The target is human RNA-binding protein 12 (RBM12).

Target sequence: FCVYLKGLPFEAENKHVIDFFKKLDIVEDSIYIAYGPNGKATGEGFVEFRNEADYKAALCRHKQYMGNRFIQVHPITK

Starting antibody Fv, with heavy (H:) and light (L:) chains each numbered sequentially: VH: QVQLVQSGAEVKKPGASVKVSCKASGYTFTSYYMNWVRQAPRQGLEWMGMINPSEGDTYLNQKFKDRVTMTRDTSTSTVYMELSSLRSEDTAVYYCARSYWDTGSYYFDYWGQGTLVTVSS VL: DIVMTQTPLSLSVTPGQPASISCRSSQSLLYTEGETYFYWYLHKPGQPPQLLIYEVSNRFSGVPDRFSGSGSGTDFTLKISRVEAEDVGVYYCMQSIELPYTFGGGTKVEIK

Co-folded model of the target and the binder:
Amino acid sequence: FCVYLKGLPFEAENKHVIDFFKKLDIVEDSIYIAYGPNGKATGEGFVEFRNEADYKAALCRHKQYMGNRFIQVHPITK
Amino acid sequence: QVQLVQSGAEVKKPGASVKVSCKASGYTFTSYYMNWVRQAPRQGLEWMGMINPSEGDTYLNQKFKDRVTMTRDTSTSTVYMELSSLRSEDTAVYYCARSYWDTGSYYFDYWGQGTLVTVSS
Amino acid sequence: DIVMTQTPLSLSVTPGQPASISCRSSQSLLYTEGETYFYWYLHKPGQPPQLLIYEVSNRFSGVPDRFSGSGSGTDFTLKISRVEAEDVGVYYCMQSIELPYTFGGGTKVEIK
Repeated sequence: FCVYLKGLPFEAENKHVIDFFKKLDIVEDSIYIAYGPNGKATGEGFVEFRNEADYKAALCRHKQYMGNRFIQVHPITK
Repeated sequence: QVQLVQSGAEVKKPGASVKVSCKASGYTFTSYYMNWVRQAPRQGLEWMGMINPSEGDTYLNQKFKDRVTMTRDTSTSTVYMELSSLRSEDTAVYYCARSYWDTGSYYFDYWGQGTLVTVSS
Repeated sequence: DIVMTQTPLSLSVTPGQPASISCRSSQSLLYTEGETYFYWYLHKPGQPPQLLIYEVSNRFSGVPDRFSGSGSGTDFTLKISRVEAEDVGVYYCMQSIELPYTFGGGTKVEIK
């Protein structure tokens, strides 16, 4: 039950991802934030949910805001 | 047809509050964010904030955060903007505007007719 | 906040002549891999604002082809190839990459 994140702020950290998905049962160890060669976040990320209900709720947060930037939430096919 | 119909003009004294309504029709109300944008006399456009009508979440311009409240009533497909502690510089035309969001774009596709709020002593 | 700076403040244009409006943002408006959250609106007298151009260069439905947008990153231009009387109003650029959404200060276009 994994989602792909797009549009993460430059300063995004695991705590911001946790807060964005507050009230959902995320796998905190699964949180991944991509960084480019300059050491800055690329805006991409990944996170896993423990159950299908929270995964579906996570997809509904598509286009909601983390700080001042909107976040795209997409399903992942494994 | 998408329509956004706003409440009528209001005259207020400094320190009062105003609540402007925007009734939506012609689309699925809960599928699109609603924004509030104002224009003071001889000034440009200023974004005040928006509401997600599905969940009621708001995203407010920090300039107004302490004074603006945005709510909605899904049974009437209506959003509300309330501005408190009014000052003379809050005299403006207030617009509601629907967000269109697609991959690569996030713009205001439909606007209400505007509501003039005059704040005078 | 992202500052959007428009020039000129106003234009007085002979009908049938071209017009050009510039907008500069204080930050890049490029989202992650290619989307640019930059727009042009026209505010005609007595009407609410209307969208002209989305994502830098795409004309919104019903917008005449004499309107064209260009630019990238922080520098954007709106051109009107031949100004008509119905084009009178105030033109605003806007960004929606970050909150708060911000508009340029406006460019008033008049017919002389």

Every structure and binding effect described here is computed, and none has been measured.

The first trial changes H:Ser99 to Ala, H:Ser105 to Glu and L:Gln27 to Glu, at positions with no lasting hold on the target. With these edits, the binder is expected to bind much as before, so the starting design remains the reference. The new side chains also stay clear. Gains elsewhere, such as H:Trp101 against target Tyr65, perhaps offset losses such as the hydrogen bond from L:Glu98 to target Asn68.

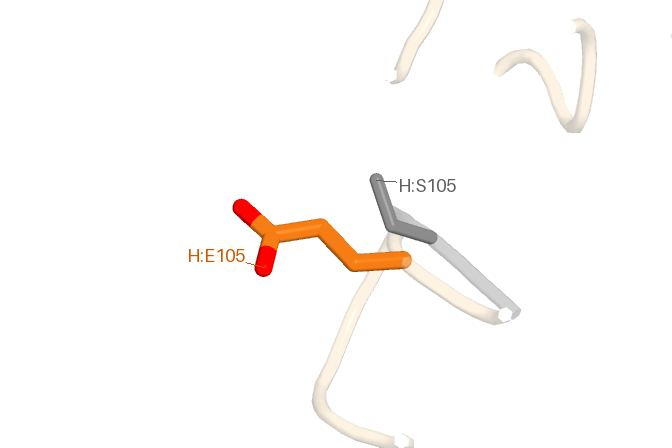
H:Ser105 to Glu, with the old side chain gray and the new one orange; target residues, blue in close-ups, are too distant to appear. Dashes in these pictures mark polar contacts in a single prediction; the discussion ignores those that don't recur across predictions.

The second trial changes H:Tyr59 to Arg and H:Tyr100 to Gly. H:Tyr59 rests against target Tyr65, while H:Tyr100 has no regular partner on the target. What the pair does, basically, is leave predicted binding about where it was, and neither edit is kept. The modelled complex is too uncertain to show why.

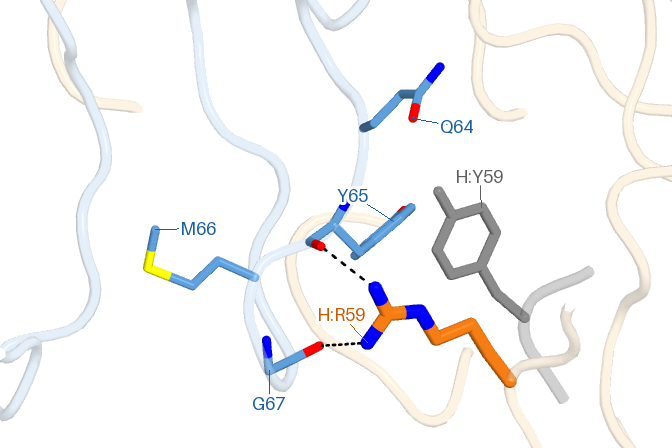
H:Tyr59 to Arg, beside target Gln64, Tyr65, Met66 and Gly67.

The third trial combines H:Tyr59 to Arg, L:Glu33 to Asp and L:Leu99 to Phe. H:Tyr59 and L:Leu99 both lean on target Tyr65, and the leucine also meets target Asn68, backbone bonded to backbone. L:Glu33 lies near the like-charged target Glu44. In this variant, the predicted bond with the target is weaker than in the reference. No reliable pose emerges; phenylalanine might crowd the leucine's site, but its effect is not isolated.

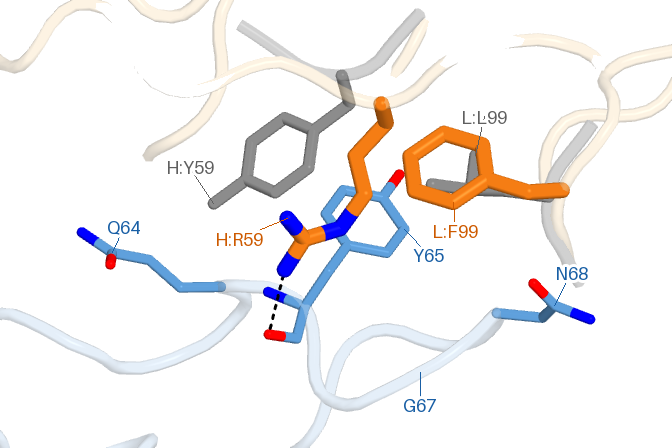
L:Leu99 to Phe and H:Tyr59 to Arg, with target Gln64, Tyr65, Gly67 and Asn68.

The fourth trial changes L:Gln27 to Glu, clear of the target, and L:Glu33 to Asp, near target Glu44. Under these edits, predicted affinity moves downward. The binder's placement is uncertain, so contacts offer no explanation.

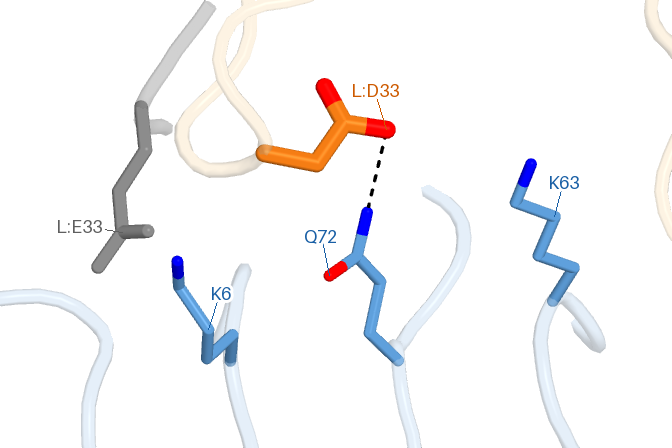
L:Glu33 to Asp, with the old binder overlaid on the new pose, near target Lys6, Lys63 and Gln72.

The fifth trial joins L:Glu33 to Asp with H:Asn52 to Gln and H:Asp57 to Glu. Both old heavy-chain residues just graze target Gln64. With these edits, the binder is predicted to bind the target more avidly, and this design becomes the reference. L:Asp33 forms a salt bridge with target Lys63, while H:Gln52 and H:Glu57 make no lasting contact. L:Tyr37 and H:Tyr106 gain hydrogen bonds to that lysine, and L:Thr32 to target Gln72, though some other light-chain contacts lapse. Trading repulsion for attraction plausibly helps, but the same aspartate appeared in variants predicted to be weaker, so its setting seems to matter.

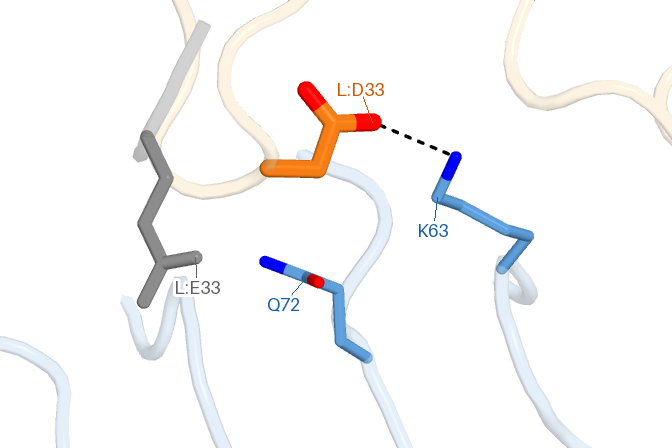
L:Glu33 to Asp, with the old binder overlaid on the new pose, near target Lys63 and Gln72.

The sixth trial changes L:Thr32 to Ser and L:Ile97 to Phe. The threonine hydrogen-bonds to target Gln72 and, through its backbone, to target Lys6; the isoleucine lies against target Arg69. What these edits do, basically, is reduce predicted binding. There is no trustworthy pose to inspect. Serine keeps the hydroxyl, so the missing methyl or the bulkier phenylalanine could be responsible.

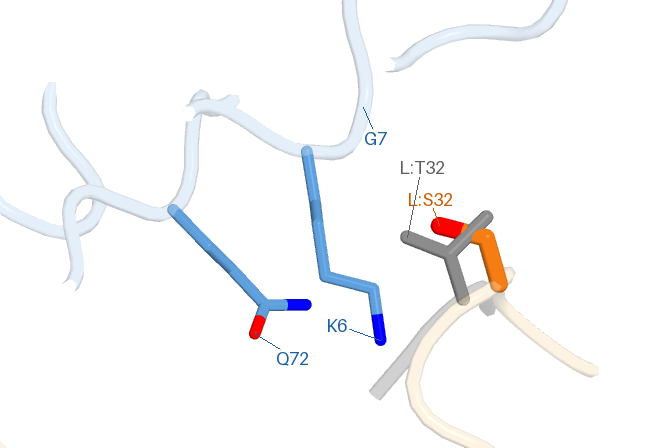
L:Thr32 to Ser, beside target Lys6, Gly7 and Gln72.

The seventh trial returns H:Gln52 to Asn and H:Glu57 to Asp, both out of contact, and changes H:Tyr59 to Arg against target Tyr65. In this variant, the modelled bond is probably weaker than in the reference. The arginine still lies on target Tyr65 and adds hydrogen bonds to its backbone and that of target Gly67. The restored residues make no stable contact, leaving the apparent decline unexplained.

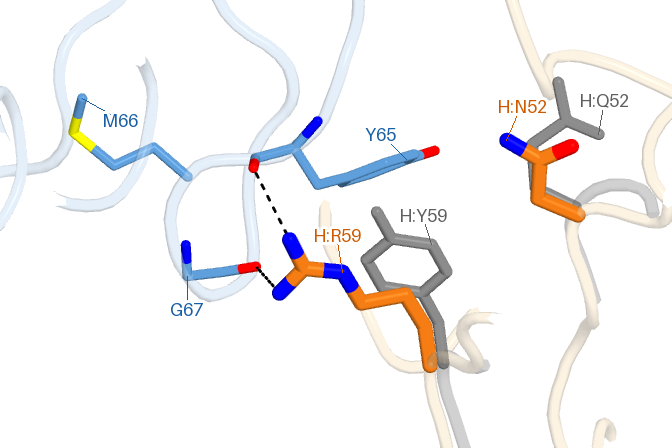
H:Tyr59 to Arg and H:Gln52 to Asn, with target Tyr65, Met66 and Gly67.

The eighth trial changes H:Tyr33 to Trp, H:Tyr59 to Arg and L:Gln27 to Glu. Both tyrosines press on target Tyr65, and the glutamine now brushes target Arg69. Under these edits, predicted affinity probably moves downward. H:Arg59 bonds to the backbone of target Tyr65 and L:Glu27 remains peripheral, but neither new heavy-chain residue keeps the packing. That loss may be the cost, with tryptophan perhaps too large to sit as tyrosine did.

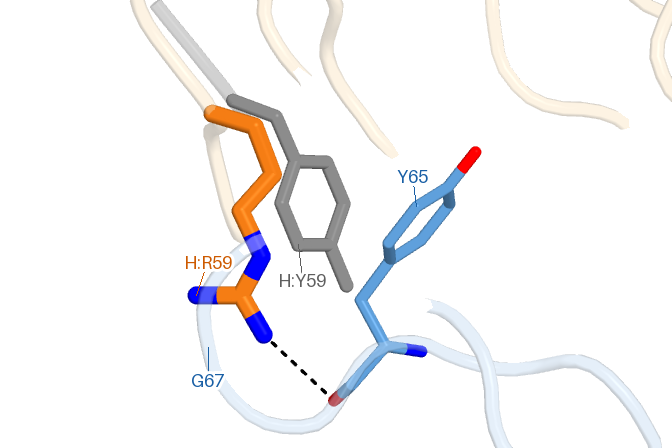
H:Tyr59 to Arg, beside target Tyr65 and Gly67.

The ninth trial changes H:Gln52 to Trp, at a position out of contact, along with H:Tyr59 to Arg by target Tyr65 and L:Gln27 to Glu near target Arg69. With these edits, the binder is expected to bind far less avidly. Its pose is unresolved. The bulky tryptophan is a reasonable suspect, since the other edits also appeared in the preceding, milder result.

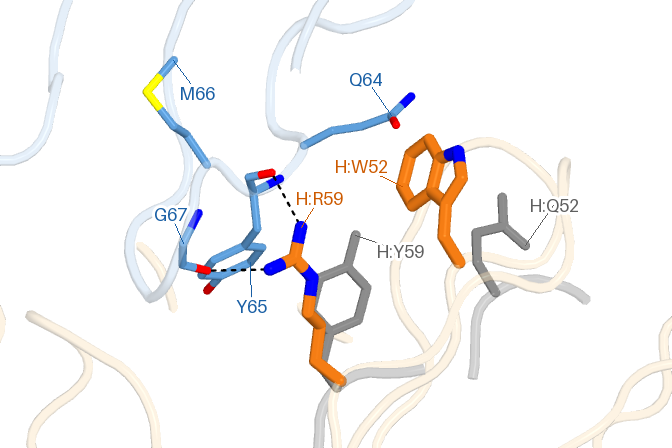
H:Tyr59 to Arg and H:Gln52 to Trp, with target Gln64, Tyr65, Met66 and Gly67.

The tenth trial again changes H:Tyr59 to Arg and L:Gln27 to Glu, adding H:Tyr100 to Gly and H:Thr103 to Ser, where neither old residue holds the target. What this set does, basically, is boost predicted binding, and it becomes the reference. H:Arg59 lies along target Tyr65, its guanidinium well suited to the hydrogen bonds it makes with the backbone there and at target Gly67. H:Ser103 skims target Lys63, and H:Tyr33 and H:Trp101 gain contacts with target Gln64. H:Gly100 makes none itself but may let CDR-H3 settle, although no edit can take sole credit.

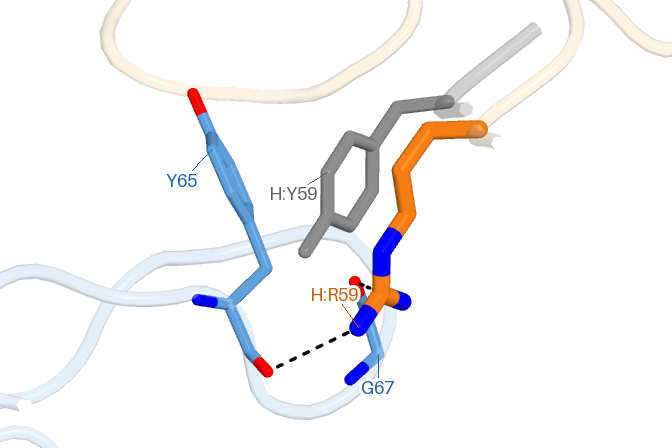
H:Tyr59 to Arg, with target Tyr65 and Gly67.

The eleventh trial changes only L:Thr32 to Tyr, replacing the residue bonded to target Lys6 and Gln72. In this variant, the predicted bond is far weaker than in the reference. No dependable pose results, but a large ring likely fits poorly where a compact hydroxyl sat. Given the earlier serine variant, smallness alone may not suffice either.

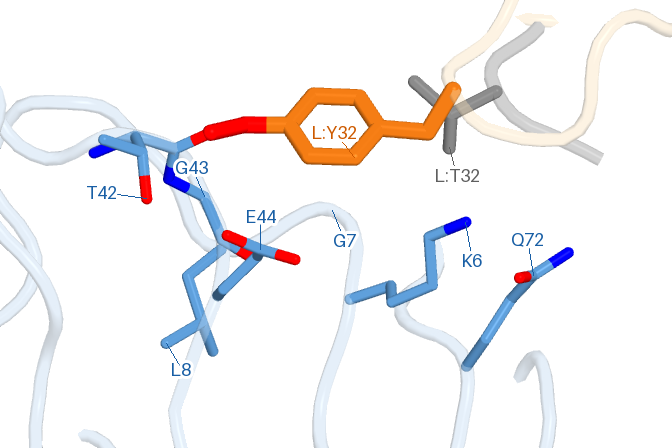
L:Thr32 to Tyr, among target residues including Lys6, Gly7, Glu44 and Gln72.

The twelfth trial changes H:Gly100 to Arg, at a position with no stable target contact. Under this edit, computed affinity moves downward. The arginine finds no partner either. Hydrogen bonds from H:Tyr33 to target Gln64 and from L:Thr32 to target Lys6 disappear, despite new packing against target Tyr65 and Cys60. The effect looks indirect, perhaps because a large side chain reshapes the loop.

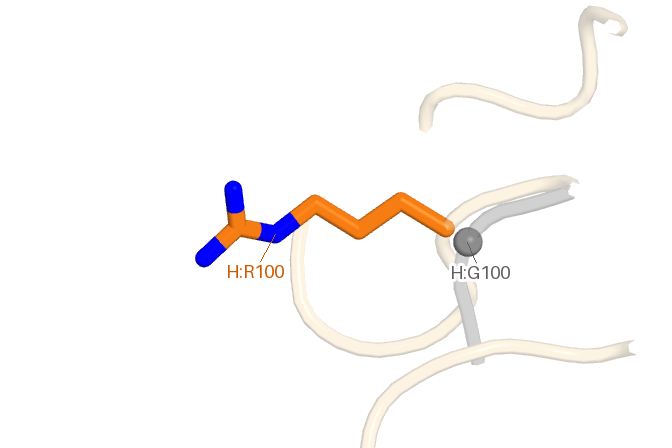
H:Gly100 to Arg, with no target residue near enough to show.

The thirteenth trial changes H:Ser103 to Thr, H:Ser105 to Glu and L:Glu55 to Gln. Only H:Ser103 reaches the target, lightly, at Lys63. With these edits, the binder is predicted to bind more avidly, and all are carried into the reference. The edited residues gain no contacts, but the backbone of H:Gly104 now bonds to target Lys63, H:Tyr33 meets target Tyr65, and L:Tyr31 meets target Gly7. Relocating a negative charge may help position CDR-H3 around the lysine.

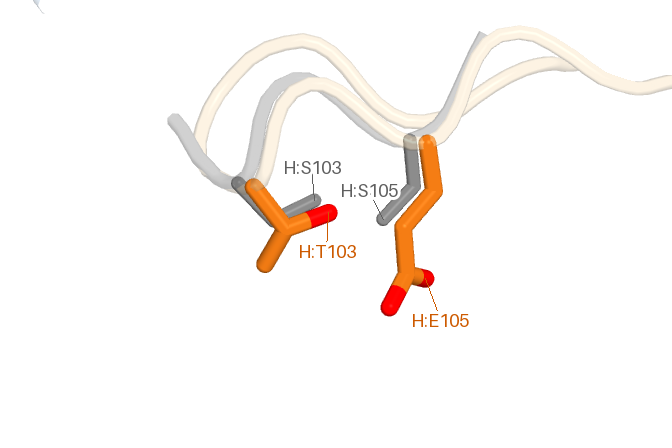
H:Ser103 to Thr and H:Ser105 to Glu, with no target residue in drawing range.

The fourteenth trial changes H:Gln52 to His and returns H:Glu105 to Ser and L:Gln55 to Glu. None of the old residues holds the target. What these edits do, basically, is sharply reduce predicted binding. The histidine only grazes target Gln64, and H:Gly104 loses its bond to target Lys63. That fits a supporting role for the reverted pair, though a ring at H:52 may also hurt.

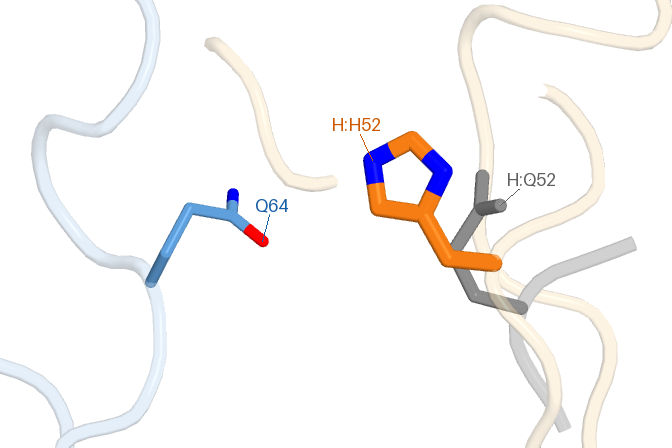
H:Gln52 to His, beside target Gln64.

The fifteenth trial changes L:Phe60 to Ala, in CDR-L2 and off the interface. In this variant, the predicted bond is about as strong as in the reference, which stays unchanged. Alanine makes no contact either, and the loss of packing between L:Tyr31 and target Gly7 seems to cost little.

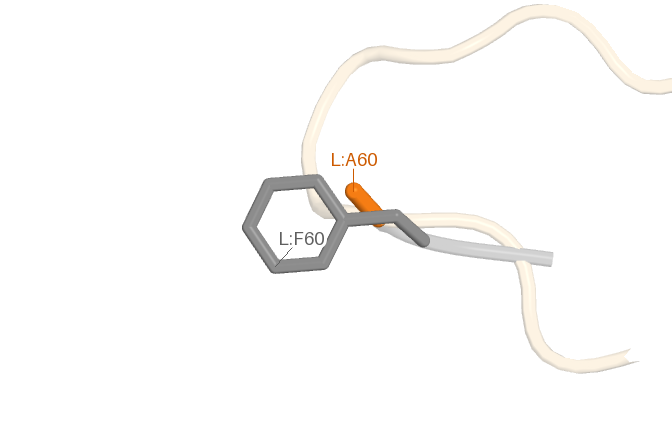
L:Phe60 to Ala, with no target residue close enough to appear.

The best design is the one from the thirteenth trial. It is predicted to bind far better than the start, with moderate confidence in the modelled interface. It carries H:Asn52 to Gln, H:Asp57 to Glu, H:Tyr59 to Arg, H:Tyr100 to Gly, H:Ser105 to Glu, L:Gln27 to Glu, L:Glu33 to Asp and L:Glu55 to Gln.

Final sequence: VH: QVQLVQSGAEVKKPGASVKVSCKASGYTFTSYYMNWVRQAPRQGLEWMGMIQPSEGETRLNQKFKDRVTMTRDTSTSTVYMELSSLRSEDTAVYYCARSGWDTGEYYFDYWGQGTLVTVSS VL: DIVMTQTPLSLSVTPGQPASISCRSSESLLYTDGETYFYWYLHKPGQPPQLLIYQVSNRFSGVPDRFSGSGSGTDFTLKISRVEAEDVGVYYCMQSIELPYTFGGGTKVEIK

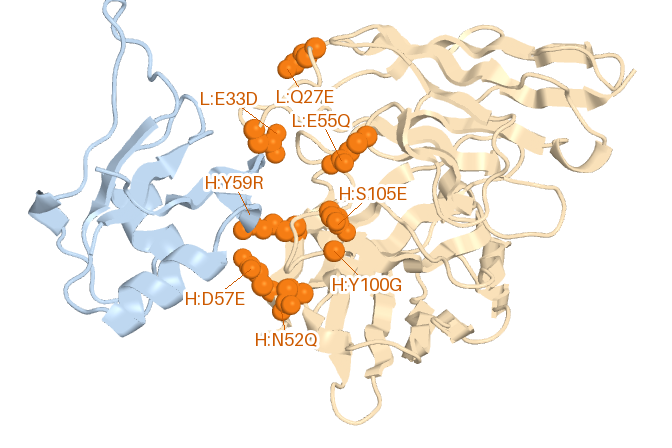
The final complex, with the target pale blue, the binder pale orange and side chains that differ from the start as orange spheres.

The predictions favor a binder that surrounds target Lys63 with polar partners: a short acid at L:Asp33, the hydroxyl of L:Tyr37 and the backbone of H:Gly104. Around target Tyr65 they favor aromatic and aliphatic packing from H:Tyr33, H:Met50, H:Tyr106 and L:Leu99, with hydrogen bonds from L:Tyr101 and H:Arg59. H:Trp101 covers target Gln64, L:Tyr31 covers target Phe70, the acidic L:Glu98 pairs with target Arg69, and the compact L:Thr32 links target Lys6 and Gln72.

Behind the interface, they favor glycine over arginine at H:100, and H:Glu105 together with L:Gln55. They disfavor tyrosine at L:32 and, less conclusively because other edits came along, rings at H:52, tryptophan at H:33 and phenylalanine at L:97 or L:99. Even L:Asp33 and H:Arg59 accompany predicted gains only in certain combinations, so an attractive contact is best judged together with the loops around it.